# Mutating a minibinder against an archaeal polyamine aminopropyltransferase

Target sequence: MSKVPGPIVLMEPLSGKTSLIIKINAIHVSKRSKYQGILIVDTDDYGRTLVLDDYIQSSYYDEIYYHESLVHPAVTTHPRPSDVLILGGGEGATLREVLKHNTVKRAVMVDIDGDVVELSKKYLPQMHQGAFDDPRSEVRIEDGFVYVENALKRGEKFDVVIMDLTDPYSSDIAKQLYTPEFFGKVKRLLREDGIVVTQAGNSFYFPEAYDYVLQGVKGNFPIIAEYSVWIPSFGYAVNFVLGSLKHDPHSLSAEEVDKRLSERGVRAEFYSGKTHIALMNMPVIKKILRV

Starting binder, 90 residues: MSFRDFDGRWRFIASEKQKNEDIIDELVNLARSVLRLETDLSEEEIEEVLKEVRRELRKAGPKREIGGFKEFEFSFKELFEMAERVKRRR

The two are predicted to dock like this:
Amino acid sequence: MSKVPGPIVLMEPLSGKTSLIIKINAIHVSKRSKYQGILIVDTDDYGRTLVLDDYIQSSYYDEIYYHESLVHPAVTTHPRPSDVLILGGGEGATLREVLKHNTVKRAVMVDIDGDVVELSKKYLPQMHQGAFDDPRSEVRIEDGFVYVENALKRGEKFDVVIMDLTDPYSSDIAKQLYTPEFFGKVKRLLREDGIVVTQAGNSFYFPEAYDYVLQGVKGNFPIIAEYSVWIPSFGYAVNFVLGSLKHDPHSLSAEEVDKRLSERGVRAEFYSGKTHIALMNMPVIKKILRV
Amino acid sequence: MSFRDFDGRWRFIASEKQKNEDIIDELVNLARSVLRLETDLSEEEIEEVLKEVRRELRKAGPKREIGGFKEFEFSFKELFEMAERVKRRR
């Protein structure tokens, strides 16, 4: 066998005691923004991959499972979503999925890190697929906490708020947007039948951080859904917490979900009426702790 | 395939936010597993090799910094050479 030059590998800490090691074929971006390290690389198993600081955020071959699960249960549960706010989601895939719903007239995406947005436009075209150029989209480079406070002062309202942020344990800035107080601000920003959904990290490795997010949503919203999806490039099932003021995602049949997707012109690879039912009915995975 | 067949220097990229000692600890744990799998060293001899591995990783530090990330190099060939030196002290 010919001598092989040593591989380049990403070492990602899943917890303080477990890490992933992933072979990298090419490095396209390695840049420190004002807020975080940004790495864009190619991998064999996951395709092109975005890393922010310690953690993979999305990869070409499996991002659809994350983004469709983040977006479509909430937006489809709303009977006529028109105005949608996205906090984070700088690679543009969450915006892409929101814009698939033809009822949406305005999608506002707020990311604090303009470098993530700019580098994603250049290096991650398959993530955004033209979403940044959609006339319904408004991309703002701004602190999400500040944006929400100012939007409240302006009397702005949204039907759905989607929180596509880094994990609460990964940065102090993200942590501010996961407090019970912040969910109270999001509730005030929503219309009377509005829905919030947030990614909530990893209930298995970081159960306390997950429960903190869950309790913050529970404390502000009468209707709650907890669901998760396995993301191969993450090496874990990512959790979502949905809070709703009126519309219950558990009350939708698979047939009603499919009808809304069809009427709205949504084409999805993973999400469907059957997938909605599966997501709403699987328990959140936590460690089994026996003495 | 054996780790003895990998004679290139592996390049481990980690976030600059990770402490160097935490990265080194993970590389040492990888080395421990490889020595258990592919040598006849005792556990005491393995820990002697790992002291040298840790010392060399600390001395070298990260080889490169790449825009918010840092890179450690690791050689399985050098690991087995350290193992042979410890074995020769028998």
């Amino acid at each position: 066998m010919s001598k092989v030059p040593g591989p380049i590998v990403l070492m990602e800490p899943l917890s303080g005691k477990t890490s992933l090691i992933i072979k990298i074929n090419a490095i396209h971006v390695s840049k420190r923004s004002k807020y975080q390290g940004i790495l864009i690389v190619d991998t064999d198993d996951y395709g092109r991959t975005l890393v922010l600081d310690d953690y993979i955020q999305s990869s070409y071959y499996d991002e659809i499972y994350y983004h469709e699960s983040l977006v479509h249960p909430a937006v489809t549960t709303h009977p006529r979503p028109s105005d949608v706010l996205i906090l984070g989601g700088g690679e543009g895939a969450t915006l892409r999925e929101v814009l698939k719903h033809n009822t949406v007239k305005r999608a506002v995406m707020v990311d604090i890190d303009g470098d993530v947005v700019e580098l994603s436009k250049k290096y991650l075209p398959q993530m955004h697929q033209g979403a940044f150029d959609d006339p319904r989209s408004e991309v703002r480079i701004e602190d999400g906490f500040v944006y929400v406070e100012n939007a409240l002062k302006r009397g702005e309202k949204f039907d759905v708020v989607i929180m596509d942020l880094t994990d609460p344990y990964s940065s102090d800035i993200a942590k501010q947007l996961y407090t019970p107080e912040f969910f109270g601000k999001v509730k005030r920003l929503l219309r009377e039948d509005g829905i919030v959904v947030t990614q909530a990290g990893n209930s298995f490795y970081f159960p306390e951080a997950y429960d903190y997010v869950l309790q913050g949503v529970k404390g502000n919203f009468p209707i709650i859904a907890e669901y998760s999806v396995w993301i191969p490039s993450f090496g874990y099932a990512v959790n979502f917490v949905l809070g709703s003021l009126k519309h219950d995602p558990h009350s939708l049949s698979a047939e009603e979900v499919d009808k809304r997707l069809s009427e709205r012109g949504v084409r999805a690879e993973f999400y469907s009426g059957k997938t909605h039912i599966a997501l709403m009915n699987m328990p959140v995975i936590k460690k089994i702790l026996r003495v | 395939m054996s780790f003895r067949d990998f004679d290139g220097r592996w390049r481990f990229i980690a976030s600059e936010k990770q402490k160097n000692e935490d990265i080194i600890d993970e590389l040492v744990n990888l080395a421990r597993s490889v020595l258990r799998l592919e040598t006849d060293l005792s556990e005491e001899e393995i820990e002697e090799v790992l002291k040298e591995v840790r010392r060399e990783l600390r001395k070298a530090g990260p080889k490169r910094e790449i825009g918010g990330f840092k890179e450690f190099e690791f050689s399985f060939k050098e690991l087995f050479e350290m193992a042979e030196r410890v074995k020769r002290r028998r």

The binder's first strand pairs with the backbone of target P7, V9 and M11. Nearby, the target presents a charged patch (R32, D53, D54) and a hydrophobic patch (G37, I38, L39, V51).

All structures and binding changes here are computational predictions, not observations. Each variant is compared with its parent, the best design so far, and mutations always refer to the binder.

## 1. R9P

Problem: Loop residue R9 only grazes target G6. Does R9P help or harm binding?

Solution: It is predicted to help, and R9P is carried forward. Proline also only grazes G6, so contacts do not explain the gain. It may stiffen the loop in a useful shape.

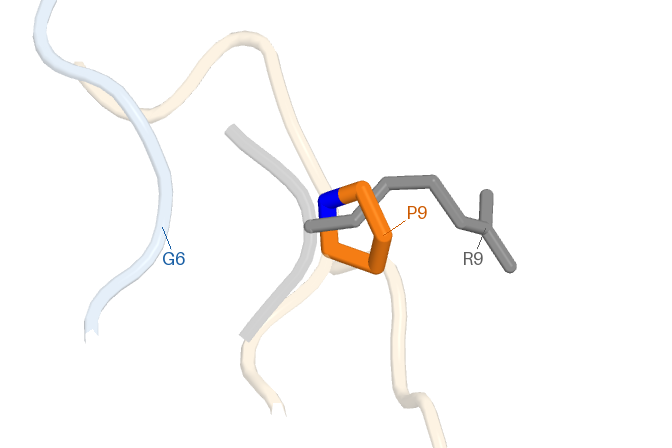
R9P beside target G6, with the old side chain gray, the new one orange and the target blue. These views use one predicted model apiece and draw its polar contacts as dashes; the text goes by what most predictions agree on, which may be fewer bonds.

## 2. F6M

Problem: Loop residue F6 rests against target V4 and P7. Does F6M make the binder bind better?

Solution: No, predicted binding is worse, and the parent stays. Methionine finds no lasting contact, and binder L27 loses target M11. A flat ring probably suits this surface better than a flexible chain.

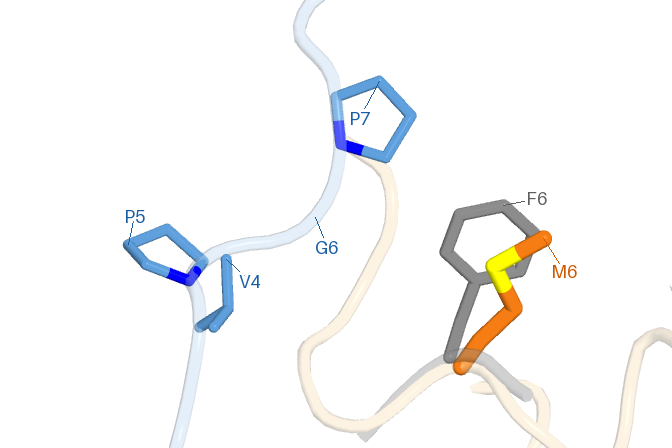
F6M with target V4, P5, G6 and P7.

## 3. E26R/I66Q

Problem: E26, in the first helix, touches target M11, while the backbone of second-strand I66 hydrogen-bonds to target S30. What does E26R/I66Q do to target engagement?

Solution: Stronger engagement is predicted, and both mutations are kept. R26 lies against target M11 and P13, hydrogen-bonding to S19 and the backbones of S15 and T18. Q66 retains the S30 bond. Binder Q18 gains a hydrogen bond to target D54, while binder F69 loses target V51. Arginine's reach and hydrogen-bond donors offer a plausible explanation, though neither mutation is tested alone.

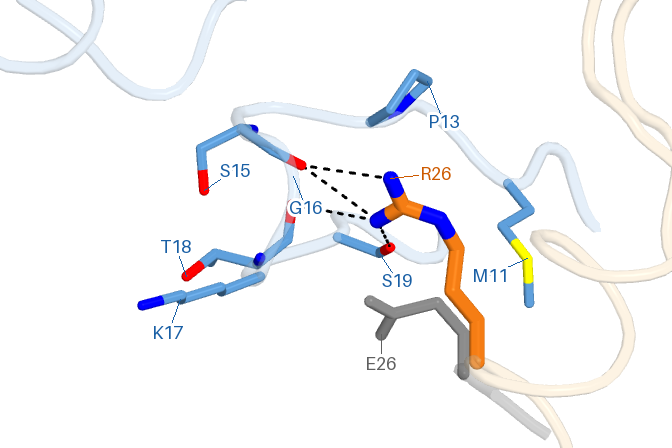
E26R with target residues including M11, P13, S15, T18 and S19.

## 4. Q18H/F69L

Problem: Loop residue Q18 touches target P13 and hydrogen-bonds to D54. Third-strand F69 covers target G37, I38, L39 and D53. With Q18H/F69L, does the binder hold on any differently?

Solution: Yes, its predicted hold is far weaker, and the parent stays. H18 keeps the D54 bond, but L69 merely brushes target S30 and L39. Among other shifts, binder I13 loses its backbone pairing with target M11. Leucine may underfill the hydrophobic patch, although histidine could also contribute.

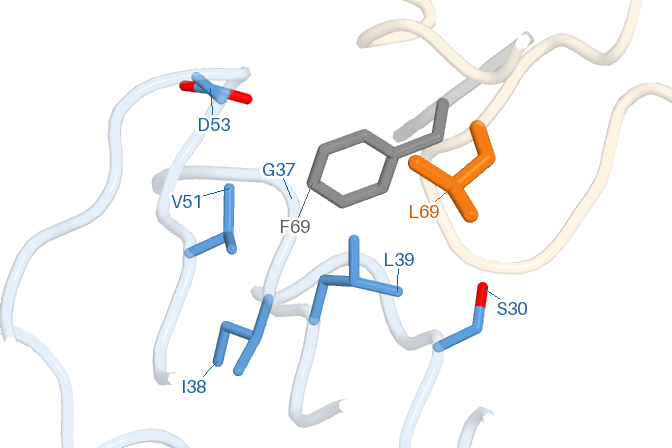
F69L with target S30, G37, I38, L39, V51 and D53.

## 5. F6W

Problem: The parent's F6 still meets target V4 and P7. Does F6W help or harm binding?

Solution: Neither, really: predicted binding is about the same, so F6 stays. Tryptophan spreads across target V4, P5, G6 and P7. Together with F6M, this suggests that an aromatic ring is useful here but extra size adds little.

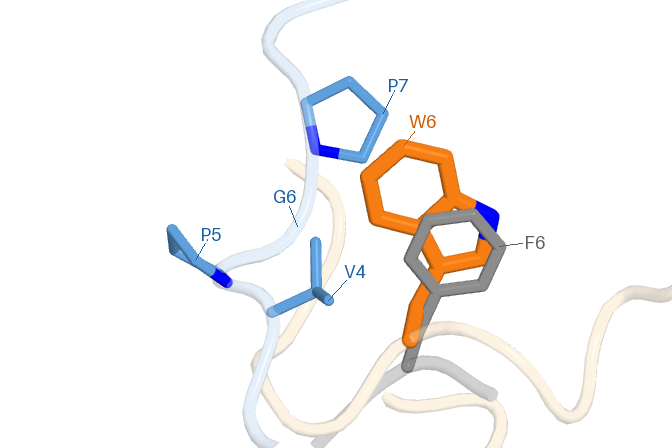
F6W with target V4, P5, G6 and P7.

## 6. G68D

Problem: Loop residue G68 makes only glancing contact with target R32 and G37. Does G68D improve binding?

Solution: No, computed binding goes down, so G68 stays. Aspartate forms a salt bridge with target R32 but sits near the negative D53. R32 also loses its salt bridge to binder E16 and its backbone bond to binder G67. Repulsion and displaced contacts probably outweigh the new pairing.

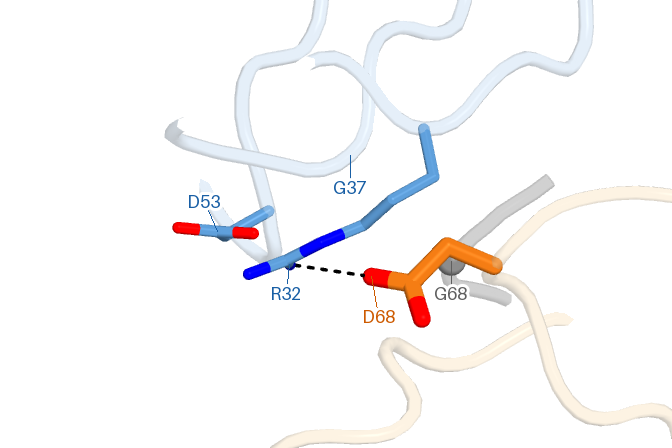
G68D with target R32, G37 and D53.

## 7. D5Y/S15K

Problem: Loop residue D5 shares a backbone hydrogen bond with target V4, and first-strand S15 sits against target D53 and D54. How should D5Y/S15K affect engagement?

Solution: Weaker engagement is expected, and neither mutation is kept. K15 adds contact with target P13 and a hydrogen bond to the D54 backbone, but Y5 has no stable partner. Binder F6, W10 and Q18 lose target P7, G6 and P13, respectively. Loosening near the binder's N-terminus may outweigh gains elsewhere, but either mutation could be responsible.

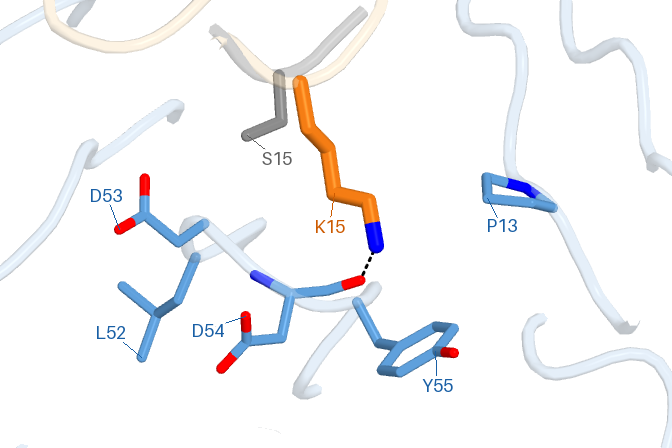
S15K with target P13, L52, D53, D54 and Y55.

## 8. A14L

Problem: First-strand A14 scarcely reaches target M11. If we swap in A14L, does the binder's hold change?

Solution: Yes, it is predicted to hold on better, and A14L joins the parent. Leucine settles against M11, probably burying more of that nonpolar side chain. The gain comes despite binder W10, F12 and Q18 losing target G6, I21 and P13, respectively.

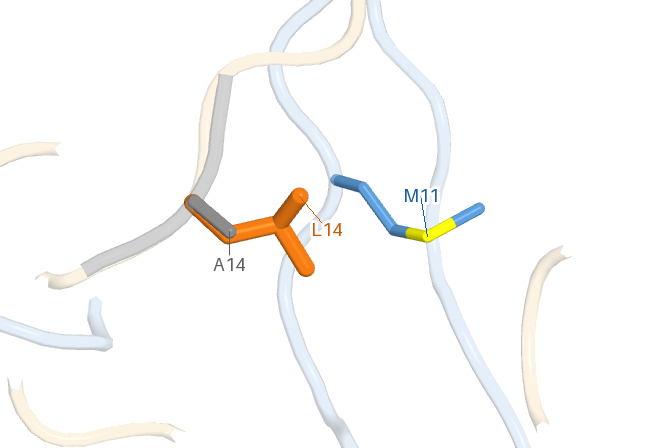
A14L beside target M11.

## 9. Q18K

Problem: Binder Q18 hydrogen-bonds to target D54. Is Q18K helpful or harmful?

Solution: It harms predicted binding, so Q18 stays. Lysine forms a salt bridge with D54, while binder K17 loses its hydrogen bond to the target S170 backbone. The new bridge may not repay the cost of stripping water from the charges and disturbing the neighboring lysine.

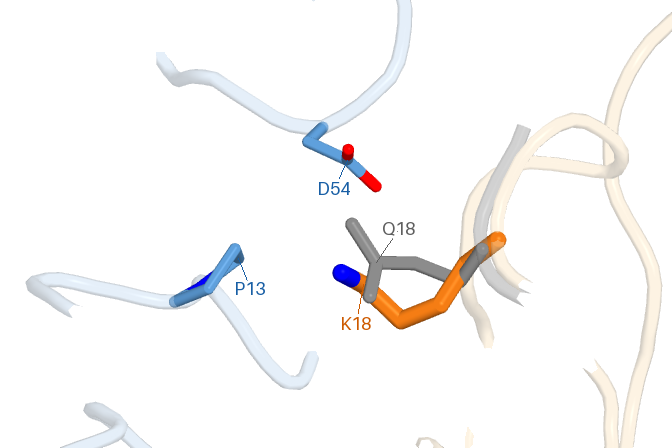
Q18K with target P13 and D54.

## 10. K17E

Problem: Binder loop residue K17 forms a salt bridge with target D53 and hydrogen-bonds to the S170 backbone. Does K17E give better binding?

Solution: No, modelled binding is worse, and K17 is retained. Glutamate pairs with target R32 instead, but places a negative charge near D53. As with G68D, repulsion from D53 is a likely cost.

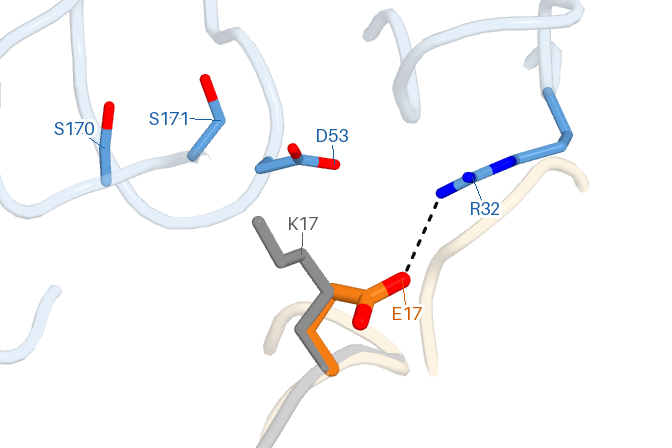
K17E with target R32, D53, S170 and S171.

## 11. S15N/F69Y

Problem: Binder S15 touches target D53 and D54, and binder F69 covers the hydrophobic patch. What follows from S15N/F69Y?

Solution: Engagement is predicted to weaken, and the parent stays. N15 hydrogen-bonds to target D54, and Y69 to the backbones of target G37 and D53. However, binder K17 loses target D53 and S170 and ends up near the positive R32. The new bonds may disrupt a better arrangement, though the mutations' effects cannot be separated.

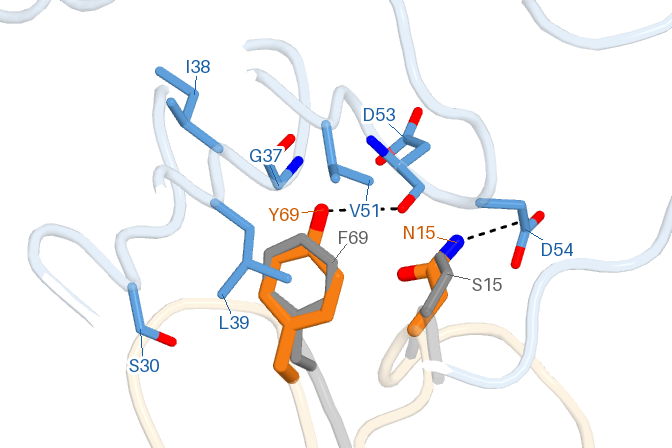
S15N/F69Y with target residues including G37, I38, L39, D53 and D54.

## 12. G67Y

Problem: Loop residue G67 bonds backbone to backbone with target K31 and R32. Does G67Y alter the binder's hold?

Solution: Yes, the computed hold weakens, so G67 stays. Tyrosine contacts target S30 and K31, with its backbone hydrogen-bonding to both, but the R32 bond disappears. Glycine's flexibility probably allows a backbone fit that tyrosine cannot match.

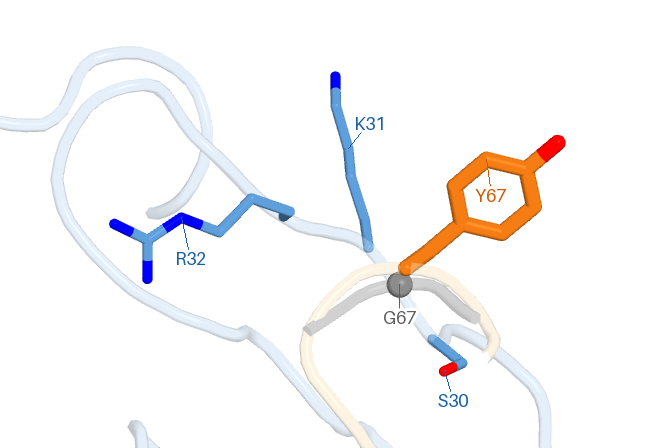
G67Y with target S30, K31 and R32.

## 13. F12H

Problem: First-strand F12 lies across target V9 and M11. Does F12H help or harm?

Solution: It is predicted to harm binding, and F12 remains. Histidine touches the same residues, while binder K17 loses its bond to target S170. The smaller, more polar ring is probably a poorer match for these nonpolar side chains.

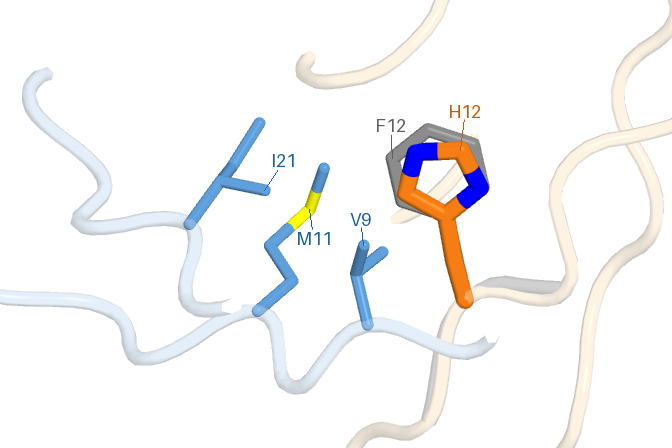
F12H with target V9, M11 and I21.

## 14. G8L/Q18H

Problem: Loop residue G8 skims target V4, P5 and G6, and binder Q18 hydrogen-bonds to target D54. Does G8L/Q18H strengthen binding?

Solution: No, predicted binding is far worse, and the parent stays. L8 rests on target V4 and G6, and H18 keeps the D54 bond. Binder F6 loses target P7, while binder D7 and R26 lose bonds to the backbones of target V4 and T18, respectively. Replacing glycine may distort the loop. Q18H also appears in the steep drop of variant 4, which makes it suspect without isolating its effect.

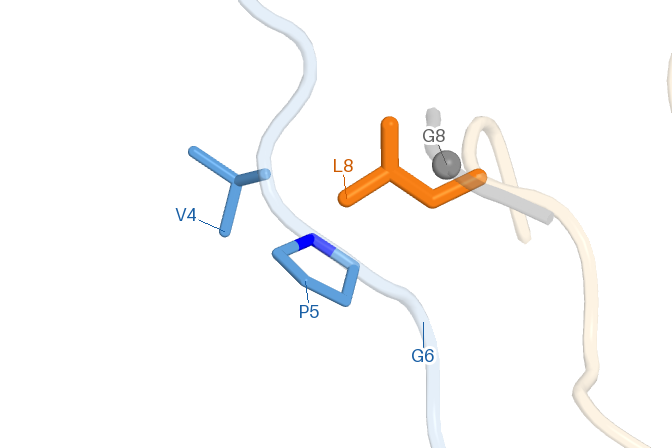
G8L with target V4, P5 and G6.

## 15. R4W/D7F

Problem: In the binder's opening loop, R4 has no persistent target contact, while D7 touches target K3 and pairs with the V4 backbone. What does R4W/D7F mean for engagement?

Solution: Weaker engagement is predicted, and neither mutation is kept. W4 also finds no lasting partner. F7 leans on target V4 but gives up K3 and the backbone bond, and binder F6 loses target P7. The added bulk may unseat the loop, with each mutation's share unknown.

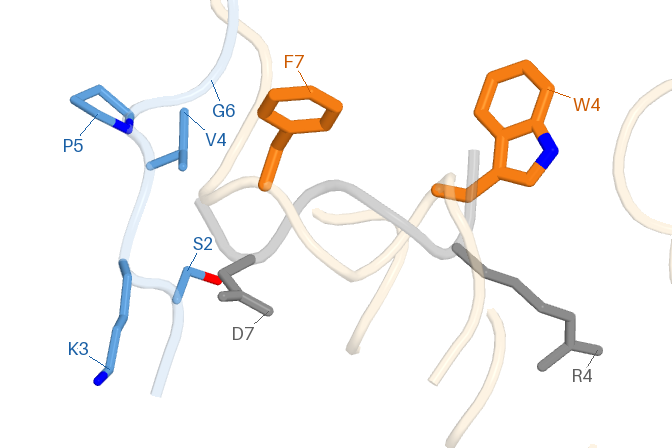
R4W/D7F with target S2, K3, V4, P5 and G6.

## The final design and what the target wants

The best design is variant 8, carrying R9P/A14L/E26R/I66Q. It is predicted to bind far better than the start, with a confidently modelled interface.

Final sequence: MSFRDFDGPWRFILSEKQKNEDIIDRLVNLARSVLRLETDLSEEEIEEVLKEVRRELRKAGPKREQGGFKEFEFSFKELFEMAERVKRRR

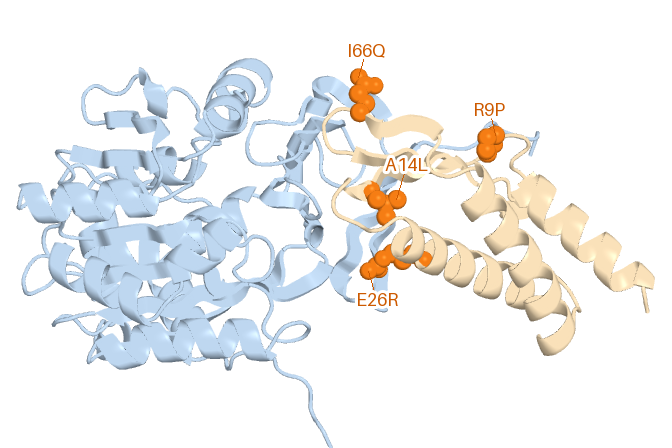
The final complex, with the target pale blue, the binder pale orange and side chains that differ from the start as orange spheres.

The predictions favor a binder strand that pairs through R11 and I13 with the backbone of target P7, V9 and M11, flanked by nonpolar W10, F12 and L14. They also favor an aromatic ring at binder position 6 and proline at 9. Binder R26 reaches the target stretch from M11 to S19, and binder F69 covers the hydrophobic patch, although evidence for both comes from paired mutations.

At the charged patch, the preferred binder has E16 facing target R32, positive K17 facing target D53, neutral Q18 bonding to target D54, and glycines at 67 and 68. The predictions discourage negative charge near target D53, histidine at binder position 12, and new contacts that come at the expense of existing backbone hydrogen bonds.